Designing a minibinder for a Campylobacterales acetyltransferase

The target is an acetyltransferase from Campylobacterales.

Target sequence: MKEIKLKEDLEKIYPLIKQLRNNLSLKDFLDKIQLATQTQHYKLFAYENEGSYKAACGVMPFNVLYHNHCLYICDFVVDEALRGKGIGQAFLKKIQIWAKDQGYEELELSSSFFRTQAHEFYIQKMGFEKSGFVFKKNIKL

Starting binder sequence: MERVRALFPNVESLEIFVIPWENGNVEIDVFYADKGQPEESIEAEAPTFDEAYEKVKAKRAAR

All structures and binding effects described here are predicted by computation; none has been measured.

Trial 1. Predicted affinity for the target after the binder changes Glu27Val/Glu43Pro: about the same. Two acidic side chains leave the binder's second and third strands, but neither the starting design nor the variant settles into a reliable position on the target, so there are no contacts to compare. The starting design remains the current lead.

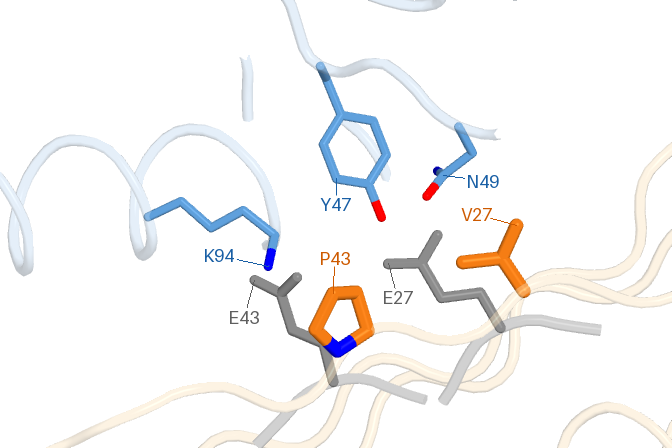
Glu27Val/Glu43Pro with target Tyr47, Asn49 and Lys94, showing old side chains in gray, new ones in orange and target residues in blue. Throughout, dashed lines are the polar contacts of just the one model drawn; only those that persist from model to model count as bonds in the text.

Trial 2. Due to Glu43Lys/Glu45Arg, the modelled interaction is undermined. Two negative charges on the third strand become positive. The binder's placement is still uncertain, so no particular contact accounts for the decline, and the pair is dropped.

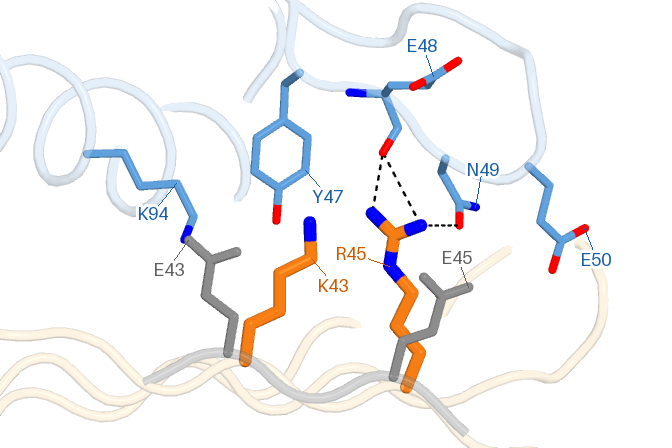
Glu43Lys/Glu45Arg with target Tyr47, Glu48, Asn49, Glu50 and Lys94.

Trial 3. The triple change Asn23Phe/Asp29Ser/Glu39Asn in the binder weakens predicted binding. It puts an aromatic ring in one loop and removes acids from the second strand and another loop. With no dependable model of the complex, the cause stays open, and the current lead stands.

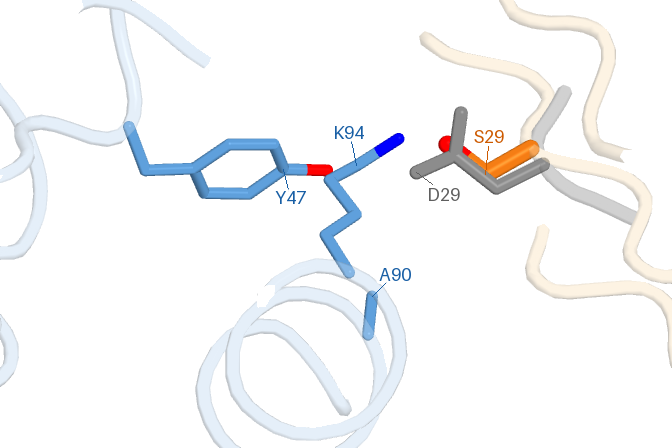
Asp29Ser with target Tyr47, Ala90 and Lys94.

Trial 4. For the Phe17Tyr/Glu43Gln variant, computed binding persists roughly unchanged. Both changes are conservative, adding a hydroxyl on the first strand and turning an acid into an amide on the third. No clear binding mode emerges, and neither is kept.

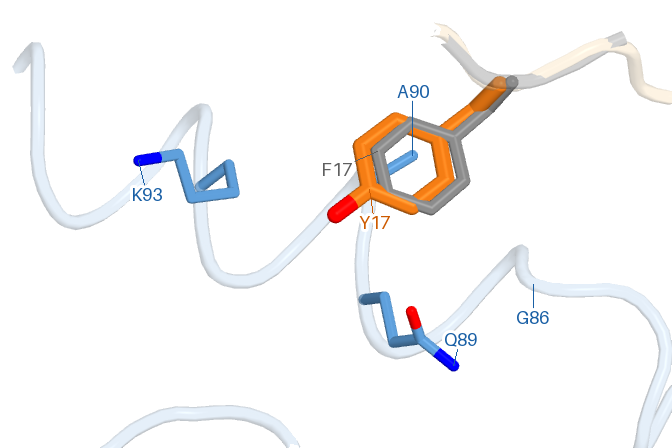
Phe17Tyr with target Gly86, Gln89, Ala90 and Lys93.

Trial 5. In the event of Glu15Lys/Glu43Asp, affinity is expected to stay about where it is. Reversing a charge on the first strand and shortening an acid on the third leaves the docking unresolved. The current lead is unchanged.

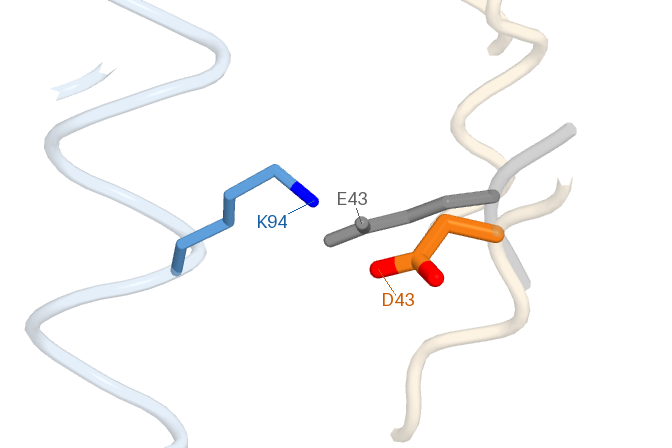
Glu43Asp with target Lys94.

Trial 6. Carrying Glu43Tyr/Glu45His, the design is predicted to bind much like the current lead. Rings replace two acids on the third strand without giving the binder a definite place on the target, and they are not retained.

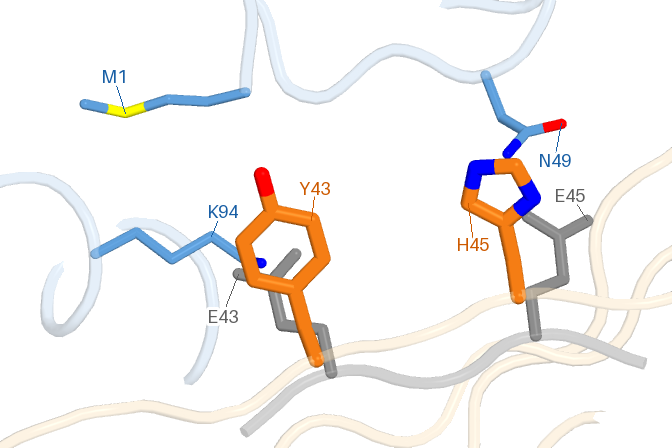
Glu43Tyr/Glu45His with target Met1, Asn49 and Lys94.

Trial 7. Predicted affinity after Ile19Phe/Ser41Tyr: greatly improved. For the first time, the complex is well defined. Phe19, on the first strand, lies against target Tyr47, Gly86, Ile87 and Ala90, while Tyr41, on the third, rests on Lys94 and Ile97 of a target helix. Glycine and alanine leave room for a flat ring, and lysine offers a long hydrocarbon stem, so the aromatics plausibly supply nonpolar anchors that isoleucine and serine could not. They arrive together and share the credit. This design becomes the current lead.

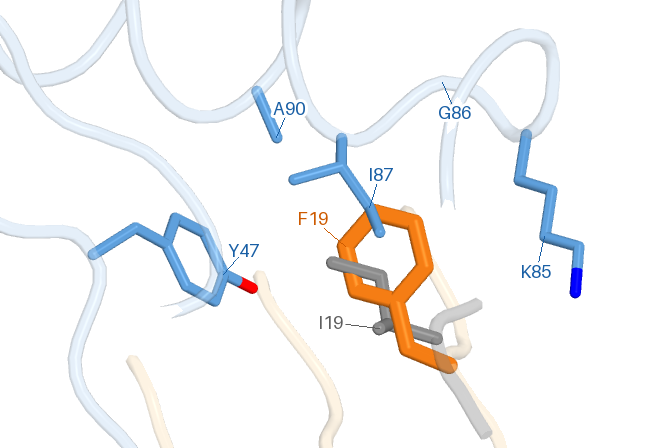
Ile19Phe with target Tyr47, Lys85, Gly86, Ile87 and Ala90.

Trial 8. Due to Glu15Tyr/Phe19Trp, the predicted interaction is severely undermined. The binder loses its defined placement. In the current lead, Glu15 hydrogen-bonds to target Gln89 and forms a salt bridge with target Lys93, and tyrosine has no charge to offer that lysine. Tryptophan may also be too large for the space Phe19 fills. Either could be responsible, and both are discarded.

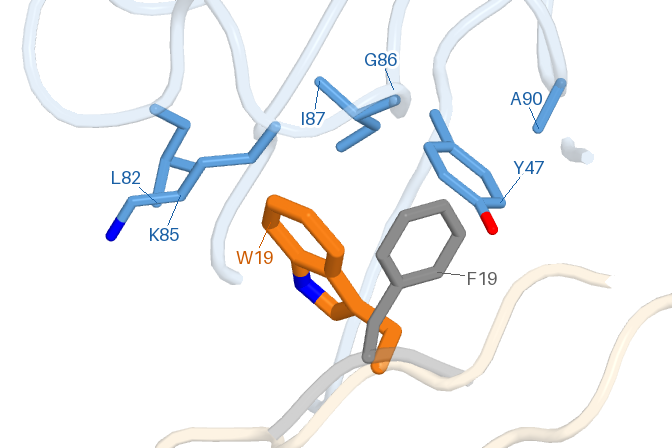
Phe19Trp with target Tyr47, Gly86, Ile87 and Ala90.

Trial 9. The triple change Val26Ile/Glu40Gln/Glu45Val in the binder greatly strengthens predicted binding. Position 26, on the second strand, has no lasting target contact, and position 40, on the third, only grazes target Ile97 before and after. Glu45 hydrogen-bonds to target Asn49 but sits near the like charge of target Glu50; valine gives up the bond and removes the repulsion, which may be a favorable trade. Elsewhere, the backbone of binder Pro20 gains a hydrogen bond to target Lys54, and binder Trp21 gains target Glu48 and Ser52 while leaving Ile87. Some packing on target Lys93 is lost. No change is tested alone, and all three enter the current lead.

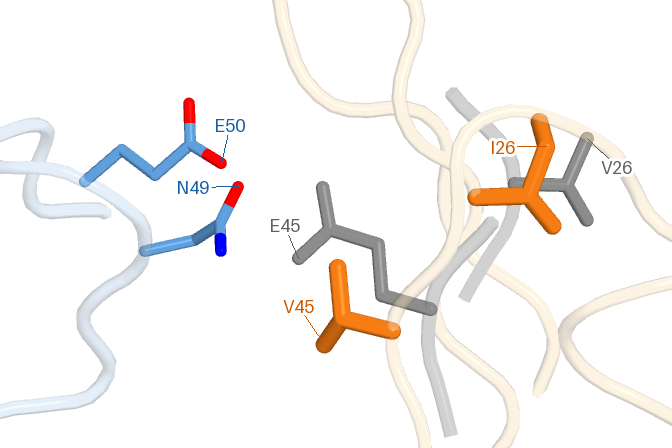
Val26Ile/Glu45Val with target Asn49 and Glu50.

Trial 10. For the Glu27Leu/Glu43Asn variant, computed binding deteriorates. Both glutamates form salt bridges with target Lys94; Glu27 also hydrogen-bonds to target Tyr47, and Glu43 to the backbone of target Met1. Leu27 keeps only the packing on Tyr47, and Asn43 makes just glancing contact. The loss of charge pairing is a likely cause, and the current lead keeps both acids.

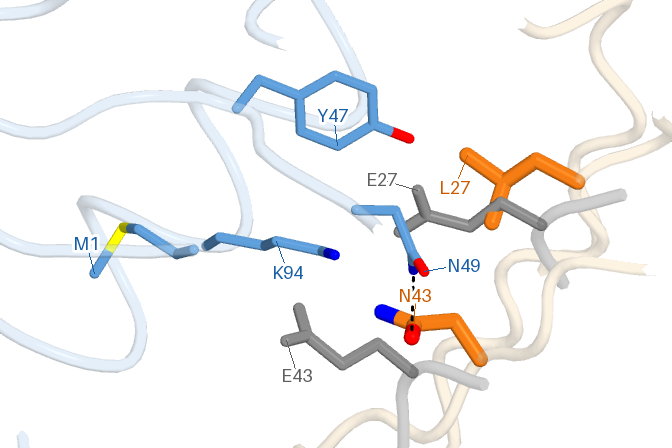
Glu27Leu/Glu43Asn with target Met1, Tyr47, Asn49 and Lys94.

Trial 11. In the event of Asn23Tyr/Glu43Ile, affinity is expected to fall sharply. Asn23, in a binder loop, hydrogen-bonds to target Asn49 and Glu50, whereas tyrosine holds only Glu50, through packing and a backbone bond. Ile43 leans on target Lys94 but cannot pair with its charge. Binder Phe19 also slips off target Tyr47. Nonpolar contact seems a poor substitute for these polar links, and the variant is set aside.

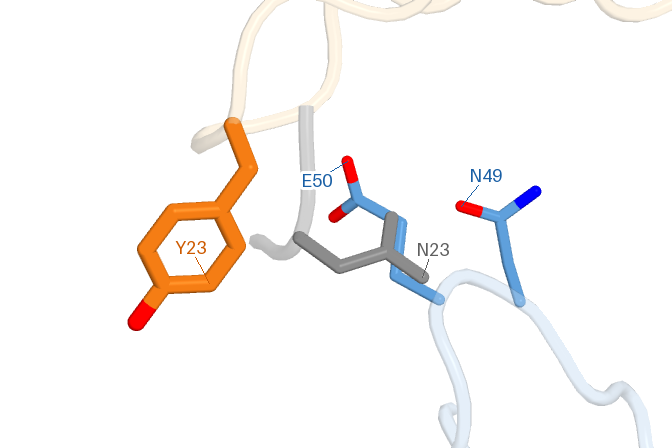
Asn23Tyr with target Asn49 and Glu50.

Trial 12. Carrying Phe17Ala/Pro20Lys, the design is predicted to bind far more weakly than the current lead. Phe17 covers Gln89 and Ala90 on the target helix, and alanine is too short to stay in touch. Lys20 preserves the backbone bond to target Lys54, although it lacks proline's rigidity and brings a positive charge. The missing ring is the most visible loss, but the two effects cannot be separated. Neither change is kept.

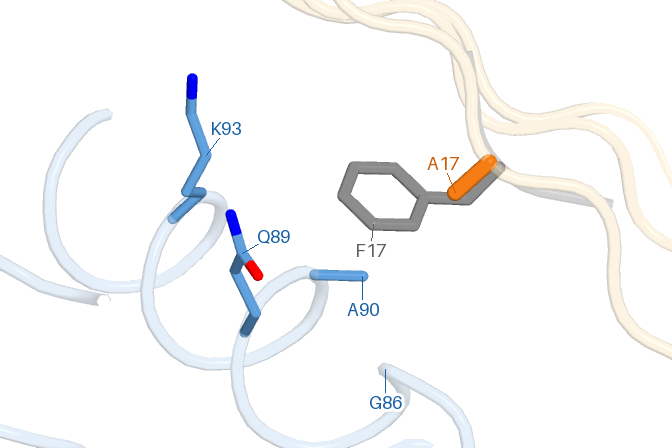
Phe17Ala with target Gly86, Gln89, Ala90 and Lys93.

Trial 13. Predicted affinity after Glu39Asp/Glu43Pro: reduced. In its loop, the shorter Asp39 still touches target Ile97 but moves its salt bridge from target Lys93 to Lys100. Pro43 loses the links to target Met1 and Lys94, and proline generally suits strands poorly. The same proline is part of a neutral pair in trial 1, perhaps because there is no settled interface there to disturb. The current lead stands.

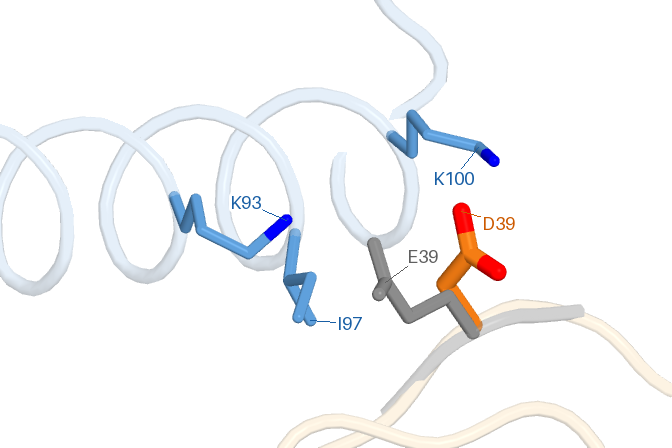
Glu39Asp with target Lys93, Ile97 and Lys100.

Trial 14. Due to Trp21Tyr/Glu27Met/Glu39Tyr, the modelled interaction is badly undermined. Trp21, on the first strand, spreads across target Tyr47, Glu48, Asn49, Ser52, Tyr53 and Lys54, while the smaller tyrosine reaches only Asn49. Met27 and Tyr39 keep their packing on target Tyr47 and Ile97 but give up the salt bridges to Lys94 and Lys93. Lost surface and lost charge probably both contribute, and the changes are dropped.

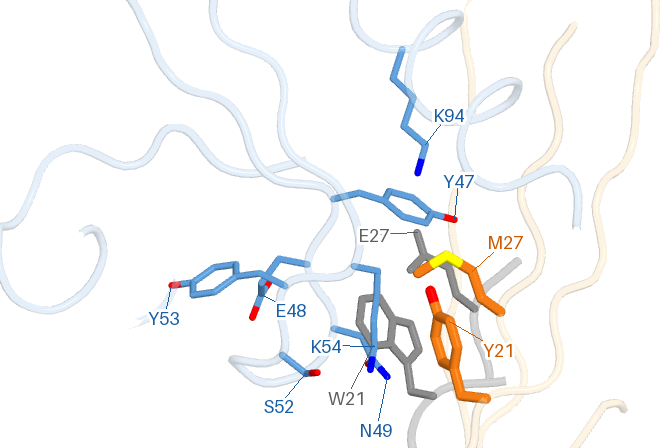
Trp21Tyr/Glu27Met with target Tyr47, Glu48, Asn49, Ser52, Tyr53, Lys54 and Lys94.

Trial 15. The double change Tyr41Leu/Val45Glu in the binder greatly weakens predicted binding. Leucine touches target Lys94 but misses Ile97, which tyrosine reaches. The restored Glu45 regains its hydrogen bond to target Asn49, while binder Asn23 and Asn25 lose theirs, suggesting competition for that partner. The current lead retains Tyr41 and Val45.

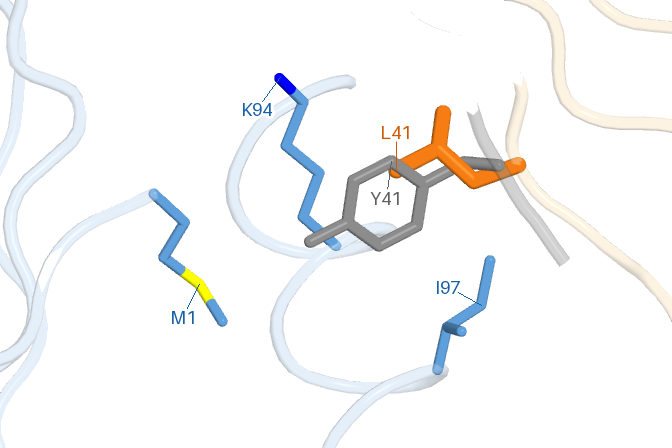
Tyr41Leu with target Met1, Lys94 and Ile97.

Trial 16. For the Phe17Trp/Asp29Asn/Gln40Glu variant, computed binding deteriorates. Trp17 keeps the contacts of phenylalanine and adds target Gly86, and position 40 still only brushes target Ile97. Asn29 preserves the hydrogen bond to target Tyr47 but replaces the salt bridge to target Lys94 with a neutral hydrogen bond. That exchange may outweigh the extra packing, though binder Trp21 and Asn23 also lose contacts. None of the changes is carried forward.

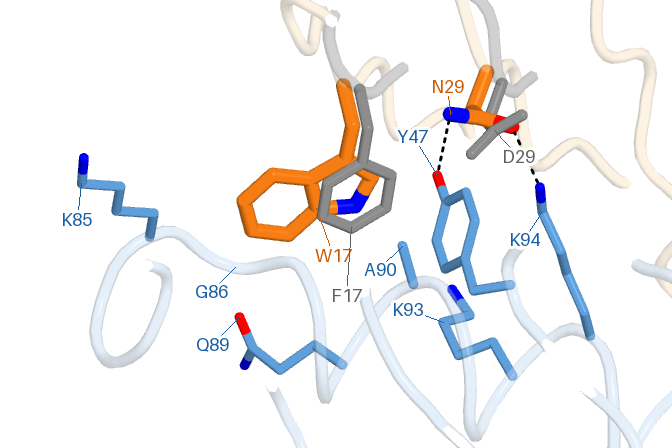
Phe17Trp/Asp29Asn with target Tyr47, Gly86, Gln89, Ala90 and Lys94.

Trial 17. In the event of Glu39Lys/Tyr41Thr, affinity is expected to drop steeply. The complex is no longer reliably defined. Lysine puts a positive charge where Glu39 pairs with target Lys93, and threonine is probably too small to span target Lys94 and Ile97 as Tyr41 does. The current lead is unchanged.

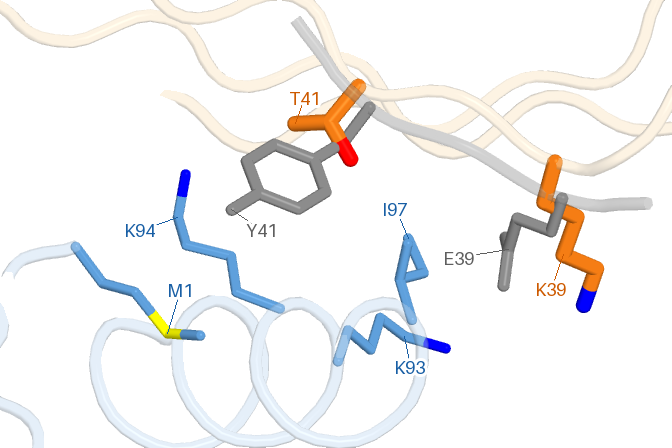
Glu39Lys/Tyr41Thr with target Met1, Lys93, Lys94 and Ile97.

Trial 18. Carrying Asn10Asp/Ala52Val, the design is predicted to bind more strongly than the current lead. Position 10 lies in a binder loop and position 52 in its second helix, and neither touches the target consistently before or after. The contacts do not explain the gain, although an effect on the binder's fold or overall charge is possible. Both changes join the current lead.

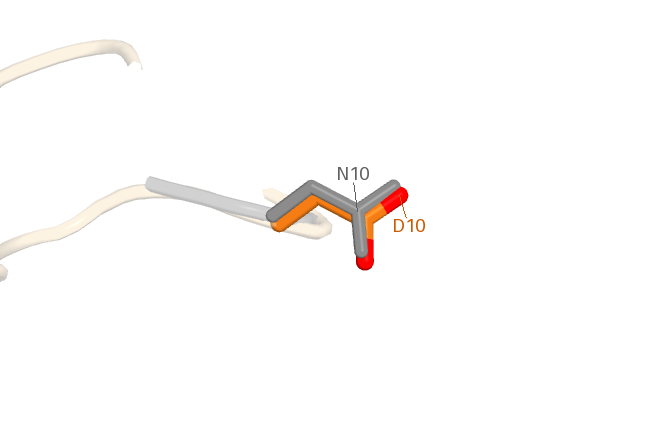
Asn10Asp, with no target residue near enough to draw.

Trial 19. Predicted affinity after Phe17Gln/Trp21Asp/Tyr41Trp: greatly reduced. Gln17 only skims the target helix that Phe17 covers. Asp21 forms a salt bridge with target Lys54 but surrenders tryptophan's broad packing. Trp41 keeps target Lys94 and Ile97 and adds Met1. The new contacts apparently cannot make up for two missing rings on the first strand, and the variant is discarded.

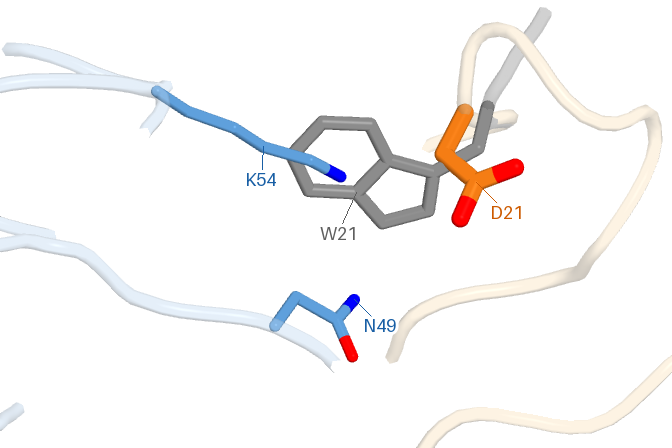
Trp21Asp with target Asn49 and Lys54, the old binder laid onto the new pose.

The best design overall comes from trial 18 and carries Asn10Asp/Ile19Phe/Val26Ile/Glu40Gln/Ser41Tyr/Glu45Val/Ala52Val. It is predicted to bind far better than the starting design, through a confidently modelled interface.

Final binder sequence: MERVRALFPDVESLEIFVFPWENGNIEIDVFYADKGQPEQYIEAVAPTFDEVYEKVKAKRAAR

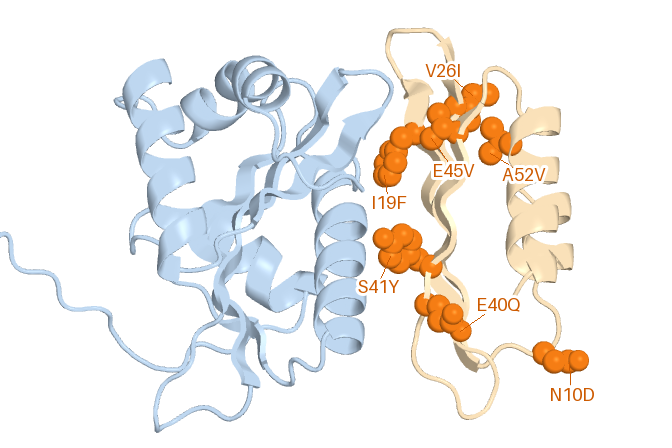
The whole final complex, with the target pale blue, the binder pale orange and the side chains that differ from the start as orange spheres.

For this target, the predictions favor aromatic side chains on the binder's strands. Phe19 sits between target Tyr47 and the start of the helix, Trp21 covers the target strands from Tyr47 to Lys54, and Phe17, Phe31 and Tyr41 lie along the helix from Gln89 to Ile97. Around these rings, the predictions favor acids facing the target's lysines: binder Glu15 and Glu39 for Lys93, and Glu27, Asp29 and Glu43 for Lys94. Near target Asn49 and Glu50 they favor neutral residues, with binder Asn23 and Asn25 making hydrogen bonds and valine at 45.

The predictions disfavor shrinking the rings at binder positions 17, 21 and 41, neutralizing or reversing the acids, and placing a negative charge beside target Glu50. Larger rings are no sure gain either, since variants with tryptophan at 17, 19 or 41 all fare worse. Because every trial combines changes, these preferences are inferred from groups of changes and their contacts.